Mutating an antibody Fv against an AsnC/Lrp ligand-binding domain

The surface our antibody covered was made of two helical stretches and the loops beside them, with charged side chains set around prolines and a phenylalanine. It belonged to a Rhizobium meliloti protein containing the ligand-binding domain of the AsnC/Lrp transcription regulators. All structures here were computed, so please take every effect on binding as a prediction, not a measurement.

The target was this: MQAAHLVARFESGKTCDQIAPRVKAIPFVTRIDSLAGEIDLLVSVDADSIDSVEDVRRQVASVPGIATVTTALVLRRHL

We began with this Fv: VH: EVQLVESGGGLVQPGGSLRLSCAASGFTIDDEFIHWVRQAPGKGLEWVAATYGEGSYTTYADSVKGRFTISADTSKNTAYLQMNSLRAEDTAVYYCARYEDGTGFILHYWGQGTLVTVSS VL: DIQMTQSPSSLSASVGDRVTITCRASQSVGPAFAWYQQKPGKAPKLLIYSASYLQSGVPSRFSGSRSGTDFTLTISSLQPEDFATYYCQQSFSDYTFGQGTKVEIK

Here is the predicted structure of the unmutated complex.
Amino acid sequence: MQAAHLVARFESGKTCDQIAPRVKAIPFVTRIDSLAGEIDLLVSVDADSIDSVEDVRRQVASVPGIATVTTALVLRRHL
Amino acid sequence: EVQLVESGGGLVQPGGSLRLSCAASGFTIDDEFIHWVRQAPGKGLEWVAATYGEGSYTTYADSVKGRFTISADTSKNTAYLQMNSLRAEDTAVYYCARYEDGTGFILHYWGQGTLVTVSS
Amino acid sequence: DIQMTQSPSSLSASVGDRVTITCRASQSVGPAFAWYQQKPGKAPKLLIYSASYLQSGVPSRFSGSRSGTDFTLTISSLQPEDFATYYCQQSFSDYTFGQGTKVEIK
Repeated sequence: MQAAHLVARFESGKTCDQIAPRVKAIPFVTRIDSLAGEIDLLVSVDADSIDSVEDVRRQVASVPGIATVTTALVLRRHL
Repeated sequence: EVQLVESGGGLVQPGGSLRLSCAASGFTIDDEFIHWVRQAPGKGLEWVAATYGEGSYTTYADSVKGRFTISADTSKNTAYLQMNSLRAEDTAVYYCARYEDGTGFILHYWGQGTLVTVSS
Repeated sequence: DIQMTQSPSSLSASVGDRVTITCRASQSVGPAFAWYQQKPGKAPKLLIYSASYLQSGVPSRFSGSRSGTDFTLTISSLQPEDFATYYCQQSFSDYTFGQGTKVEIK
């Protein structure tokens, strides 16, 4: 089991309401947060492997309107 | 209890139009994907279209693009498939289906189907 | 469109046999993949989601696995109620189904 956060930024003129529903359906996605500031969307992932985390990143990155997706692997949860 | 009930099937001539309905109960379609999947007599399953909410996201199979329109009316808790320019190969049982699980988007709930026959 | 190719198209097997059905995606779909069972006159029933996870209420004799773009459904000991047609589906983008595999009990 591998936890990760996918950090996404949108293309100009796109909104969370347009994009979040498409991400909601992706396997292993457990939480989706709309953020203020430089980051538009934080996608929490609990996958069965690191390879599956990358597959989820690819699927998120394929959603029209997403400009970039960066993976932050979870090393340890403190809560 | 989650239920999906399709209606509106029937006999139609080639080039004709028909609107299918998918009435949902036991949940609200506001934040759900609704899919249409068809099955020609004696043939396999073919995904047709999907919508989220009242159409903030829609997608279609290549075989129906430009001819079919998927939509939903959340006030009636009902999804629709408007089928135009019908062809003989559109003859099928049409199912509506719903995604439930956030850990893997999969069609978990299915209706009973409604038959569409396109014939001269 | 992502094409899903199932094999075989049909098979005959005896009660107790191990049955294997494969599905190949035309491009990588990752874990965005499911298996369905359909009996005559009925709507399809979900068996396996996210490539390898068993749906609640499905017997443990069913299992799914993935290797790259190849997906396998295995029935470890075929039962009389497993006579059905099995479909794969990708959910990466266009939700396409494979053409189906009919399993007949000898």

Numbering runs sequentially along each chain, not by an antibody scheme. Binder residues carry VH or VL, and all others are the target's. Each mutant was made from, and compared with, the best design so far, which I'll call the template.

Let's begin in CDR-L3 with VL S93G, where the serine had no lasting contact with the target. This mutant was superior by the score and became the template. The backbones of VL G93 and VL S91 gained hydrogen bonds to R22, VL F92 settled against S62, and VH Y52 hydrogen-bonded to K24. Glycine's flexibility probably helped the loop present its backbone to the arginine.

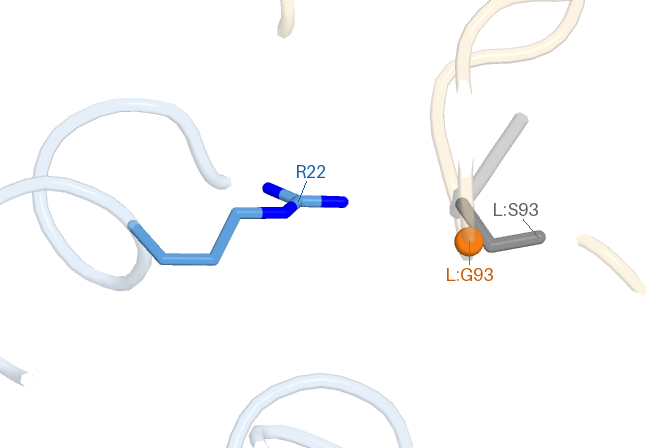
VL S93G is shown near R22, with the old side chain in gray, the new residue in orange and target residues in blue. Dashes in these pictures mark polar contacts in a single prediction; the text counts only contacts that most of the models share.

In CDR-H1, VH F33L replaced a ring that rested on P21. The modelled interaction got weaker. Leucine found no stable contact, and the hydrogen bond to K24 passed from VH Y52 to VH Y99. In this template, the smaller side chain apparently could not stand in for the ring.

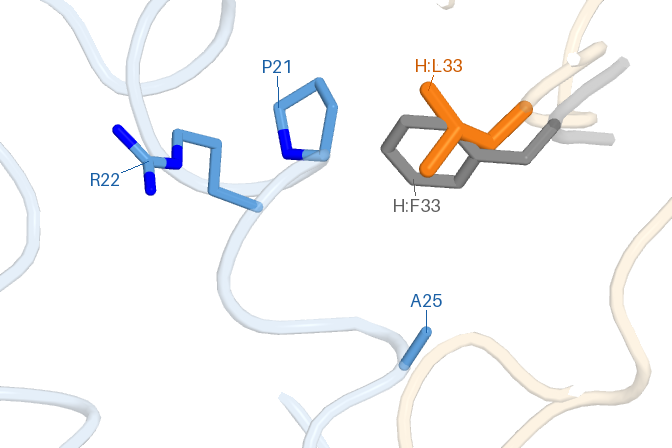
VH F33L is shown with target P21, R22 and A25.

VL Y53L, in CDR-L2, changed a tyrosine that lay against F28. The result was inferior by the score. Leucine only grazed F28, while VL F92 left S62 and VL G93 lost its bond to R22. A broad aromatic face likely suited the target's phenylalanine better than a branched chain did.

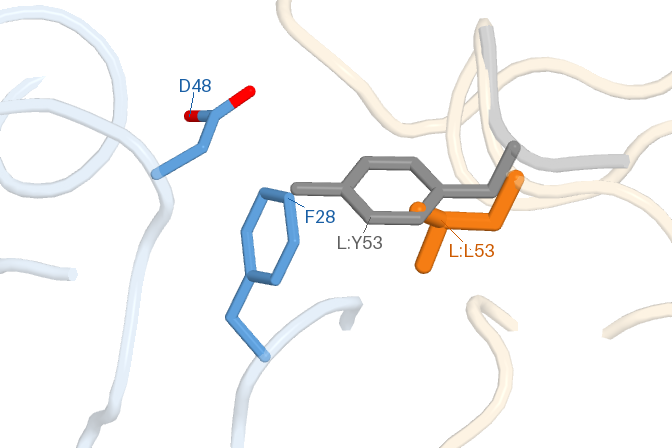
VL Y53L is shown with target F28 and D48.

Now consider VL F92L. This phenylalanine leaned on R58, Q59 and S62, and its backbone hydrogen-bonded to R22 and Q59. The modelled interaction got far weaker. The mutant could not be placed reliably on the target, so I have no new contacts to describe, though the ring may have been anchoring CDR-L3.

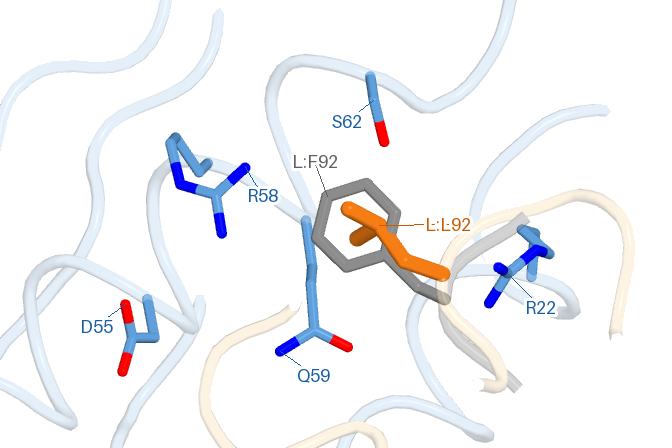
VL F92L is shown with target R22, D55, R58, Q59 and S62.

VH F33P put proline in place of the ring on P21. By the score, it was inferior. Proline hardly reached P21, VH Y52 shifted from P21 to R22, and both VH D31 and VH Y52 lost hydrogen bonds to K24. New contacts, from VH Y57 to P64 and from VH Y99 to the P21 backbone, apparently did not compensate.

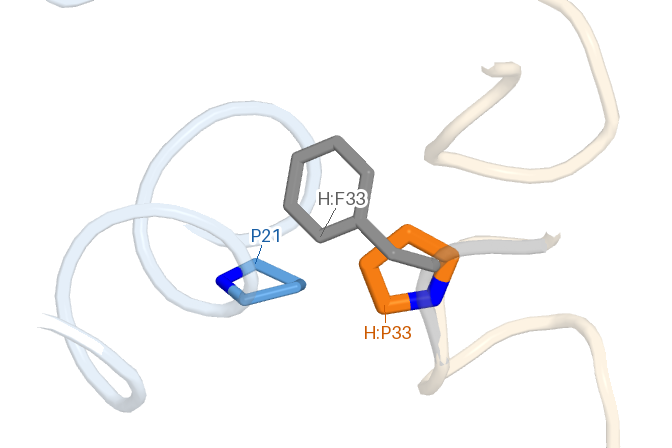
VH F33P is shown with target P21, the old binder laid onto the new pose.

In CDR-L1, VL S28R replaced a serine that hydrogen-bonded to R58 through both backbone and side chain. The modelled interaction got stronger, and the mutation joined VL S93G in the template. Arginine kept the backbone bond, lay along R58 and formed a salt bridge with D55. That pairing plausibly outweighed both the nearby positive charge of R58 and the loss of contact between VL F92 and S62.

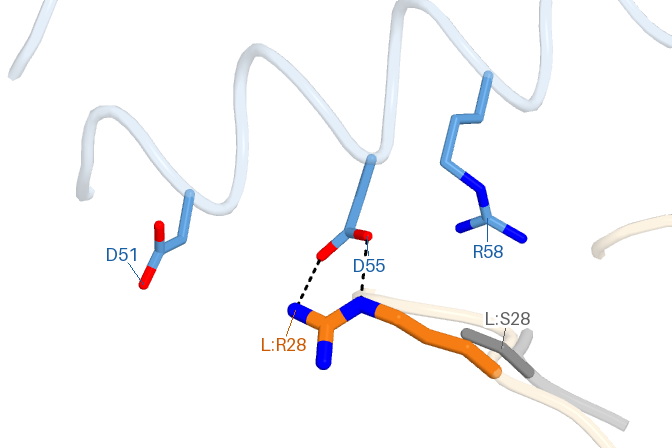
VL S28R is shown with target D51, D55 and R58.

VH D31P altered a CDR-H1 aspartate that, in this template, only brushed K24. The score was about level, so the template stayed. Proline brushed K24 too, suggesting that little depended on this side chain.

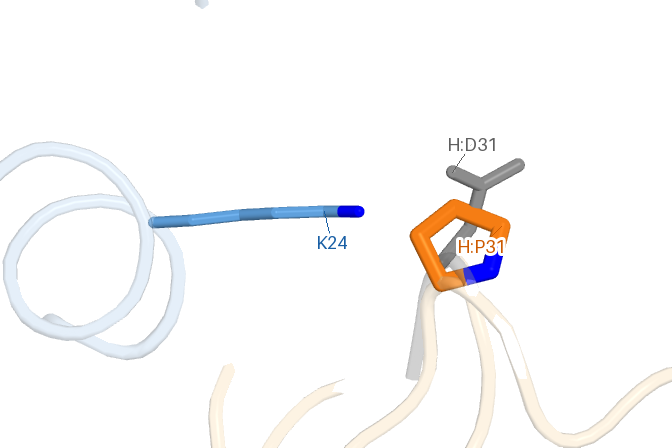
VH D31P is shown with target K24.

VL Y53F removed the hydroxyl from the tyrosine lying against F28. The modelled interaction was essentially unchanged, and tyrosine was retained. Phenylalanine made the same contact. Taken with the leucine mutant, this suggested that the ring mattered and the hydroxyl was dispensable.

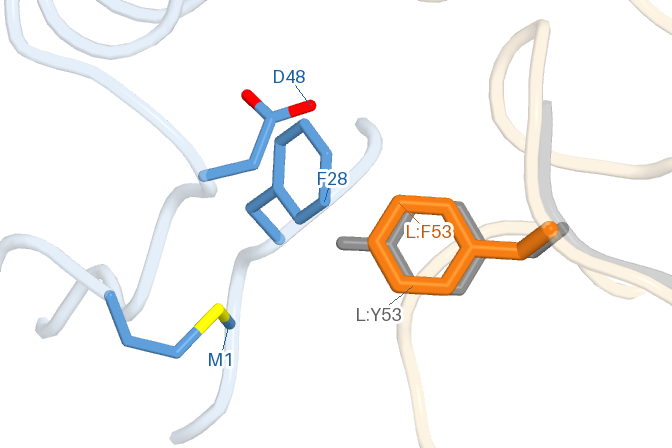
VL Y53F is shown with target M1, F28 and D48.

VH F33L then came up again, on the template carrying VL R28, where the ring touched both P21 and R22. This time it was roughly equal by the score, and it was not kept. Leucine skimmed P21 and A25, while VH S56 gained a hydrogen bond to the D17 backbone. That bond may have offset the lost packing. Notice that the same mutation fared differently in different backgrounds.

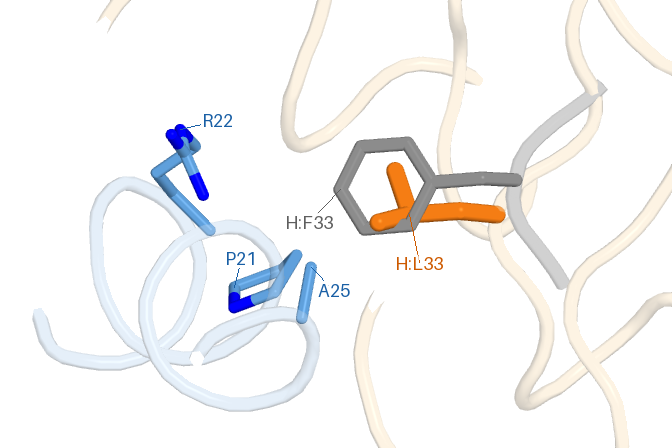
VH F33L is shown with target P21, R22 and A25.

In CDR-H3, VH G104L added a side chain where glycine lightly touched A25, I26 and P27. The mutant proved inferior by the score. Leucine made only glancing contact with F28, although VH F33 gained packing against A25. The contacts offered no clear explanation; perhaps the loop needed glycine's small size or flexibility.

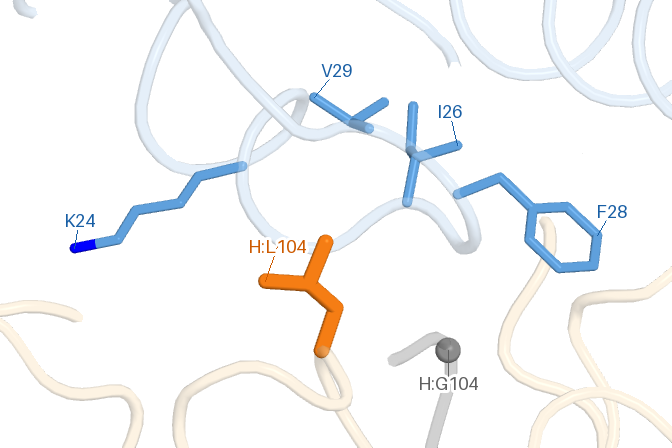
VH G104L is shown with target K24, I26, F28 and V29, the old binder laid onto the new pose.

VH F33W enlarged the ring that sat against P21 and R22. The modelled interaction held about steady, and phenylalanine stayed. Tryptophan preserved both contacts and hydrogen-bonded to the P21 backbone. So there seemed to be room for it, but an added hydrogen bond did not guarantee a predicted gain.

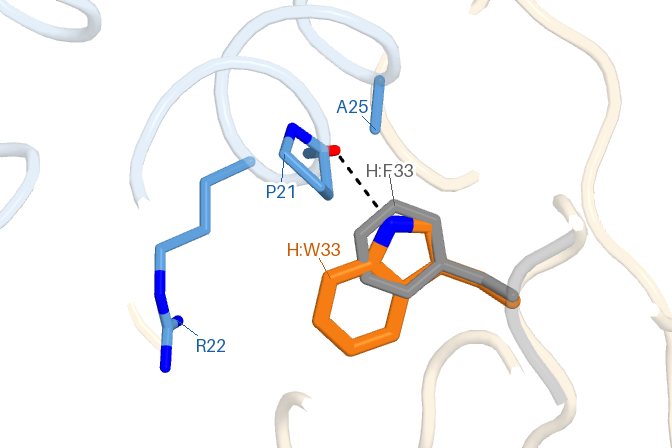
VH F33W is shown with target P21, R22 and A25.

Back in CDR-L1, VL P31G removed a proline nestled against P27, F28 and D55. The modelled interaction became much weaker. Glycine scarcely met P27 and F28, and VL R28 lost its packing against R58, though the framework residue VL R66 gained a salt bridge with D48. Proline had probably supplied both a nonpolar surface and a stiff loop, and glycine offered neither.

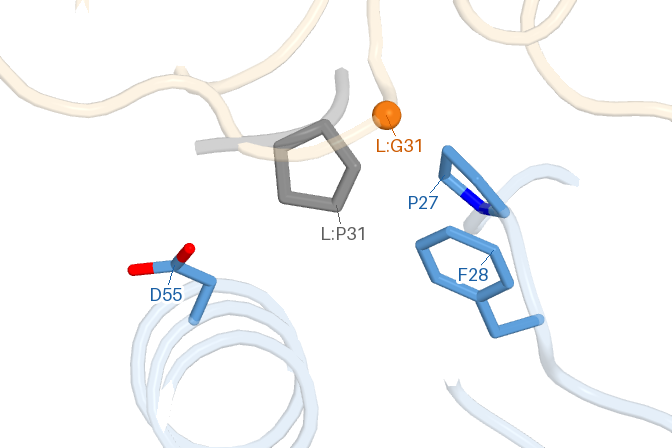
VL P31G is shown with target P27, F28 and D55.

VH F105A trimmed a CDR-H3 phenylalanine that had touched A25 in the starting design but had no persistent contact in the current template. It was superior by the score and was carried forward. Alanine made no persistent contact either, while VH F33 gained packing against A25. Removing bulk may have let neighbouring residues settle, but the contacts did not establish that.

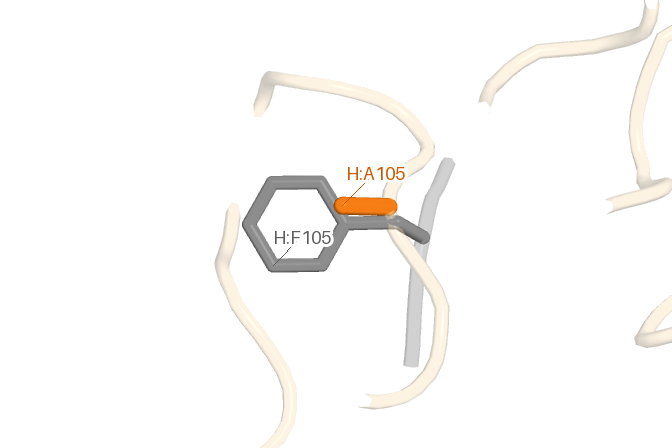
VH F105A is shown with no target residue close enough to be drawn.

VH Y99V, in the same loop, replaced a tyrosine that pressed against A25 and hydrogen-bonded to its backbone. The score hardly moved, and the template stood. Valine lost those contacts, but VH A105 formed a backbone-to-backbone hydrogen bond with A25, which may have made up the difference.

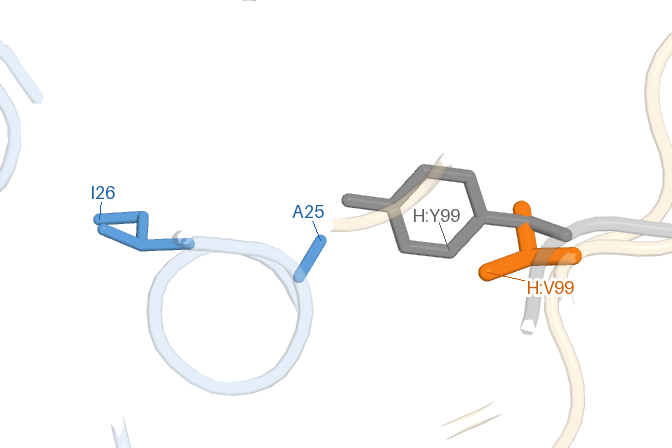
VH Y99V is shown with target A25 and I26.

VL F92V exchanged the ring that covered R58 and Q59, at a position whose backbone bonded to R22 and Q59. This mutant was far inferior by the score. Valine only just reached Q59, VL S91 lost its backbone bonds to R22 and Q59, and VL R28 lost its own to R58. New packing of VL S50 against F28 and VL Y53 against D48 did not rescue it. As with leucine, losing the ring seemed to unsettle much more than one contact.

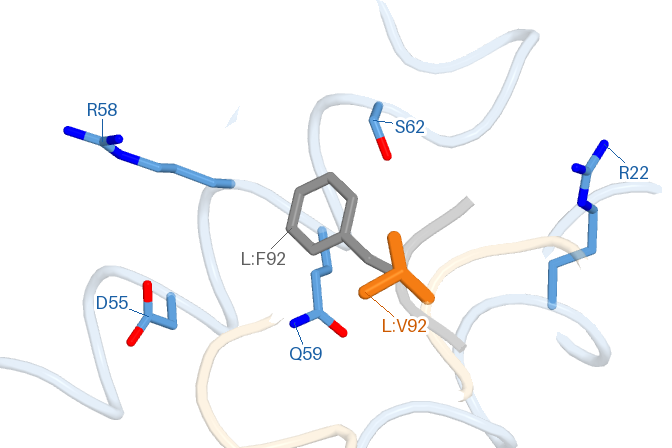
VL F92V is shown with target R22, D55, R58, Q59 and S62.

The best design overall therefore carried VL S93G, VL S28R and VH F105A. It was far superior to the start by the score, and its interface was predicted with confidence.

Its sequence was this: VH: EVQLVESGGGLVQPGGSLRLSCAASGFTIDDEFIHWVRQAPGKGLEWVAATYGEGSYTTYADSVKGRFTISADTSKNTAYLQMNSLRAEDTAVYYCARYEDGTGAILHYWGQGTLVTVSS VL: DIQMTQSPSSLSASVGDRVTITCRASQRVGPAFAWYQQKPGKAPKLLIYSASYLQSGVPSRFSGSRSGTDFTLTISSLQPEDFATYYCQQSFGDYTFGQGTKVEIK

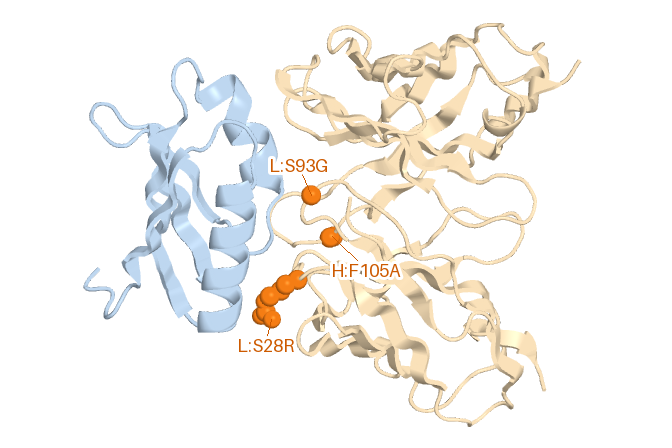
The whole final complex is shown with the target in pale blue, the binder in pale orange and the mutated positions as orange spheres.

So what did this target want from a binder? Above all, the predictions favored phenylalanine at VL 92 against R58 and Q59, and proline at VL 31 against P27, F28 and D55. They also favored an aromatic ring at VL 53 for F28, arginine at VL 28 joining VL R66 at D55, and glycine at VL 93, where the CDR-L3 backbone met R22.

On the VH side, they favored small residues at VH 104 and VH 105. Phenylalanine or tryptophan at VH 33 covered P21, whereas leucine was tolerated in only one background. VH Y52, VH Y57 and VH D101 also contacted the stretch from P21 to K24 but were never varied, and VH 31 and VH 99 each accepted the replacement tried. The changes to avoid, by these predictions, were swapping the ring at VL 92 or VL 53 for a branched aliphatic side chain, and placing glycine at VL 31, proline at VH 33 or leucine at VH 104.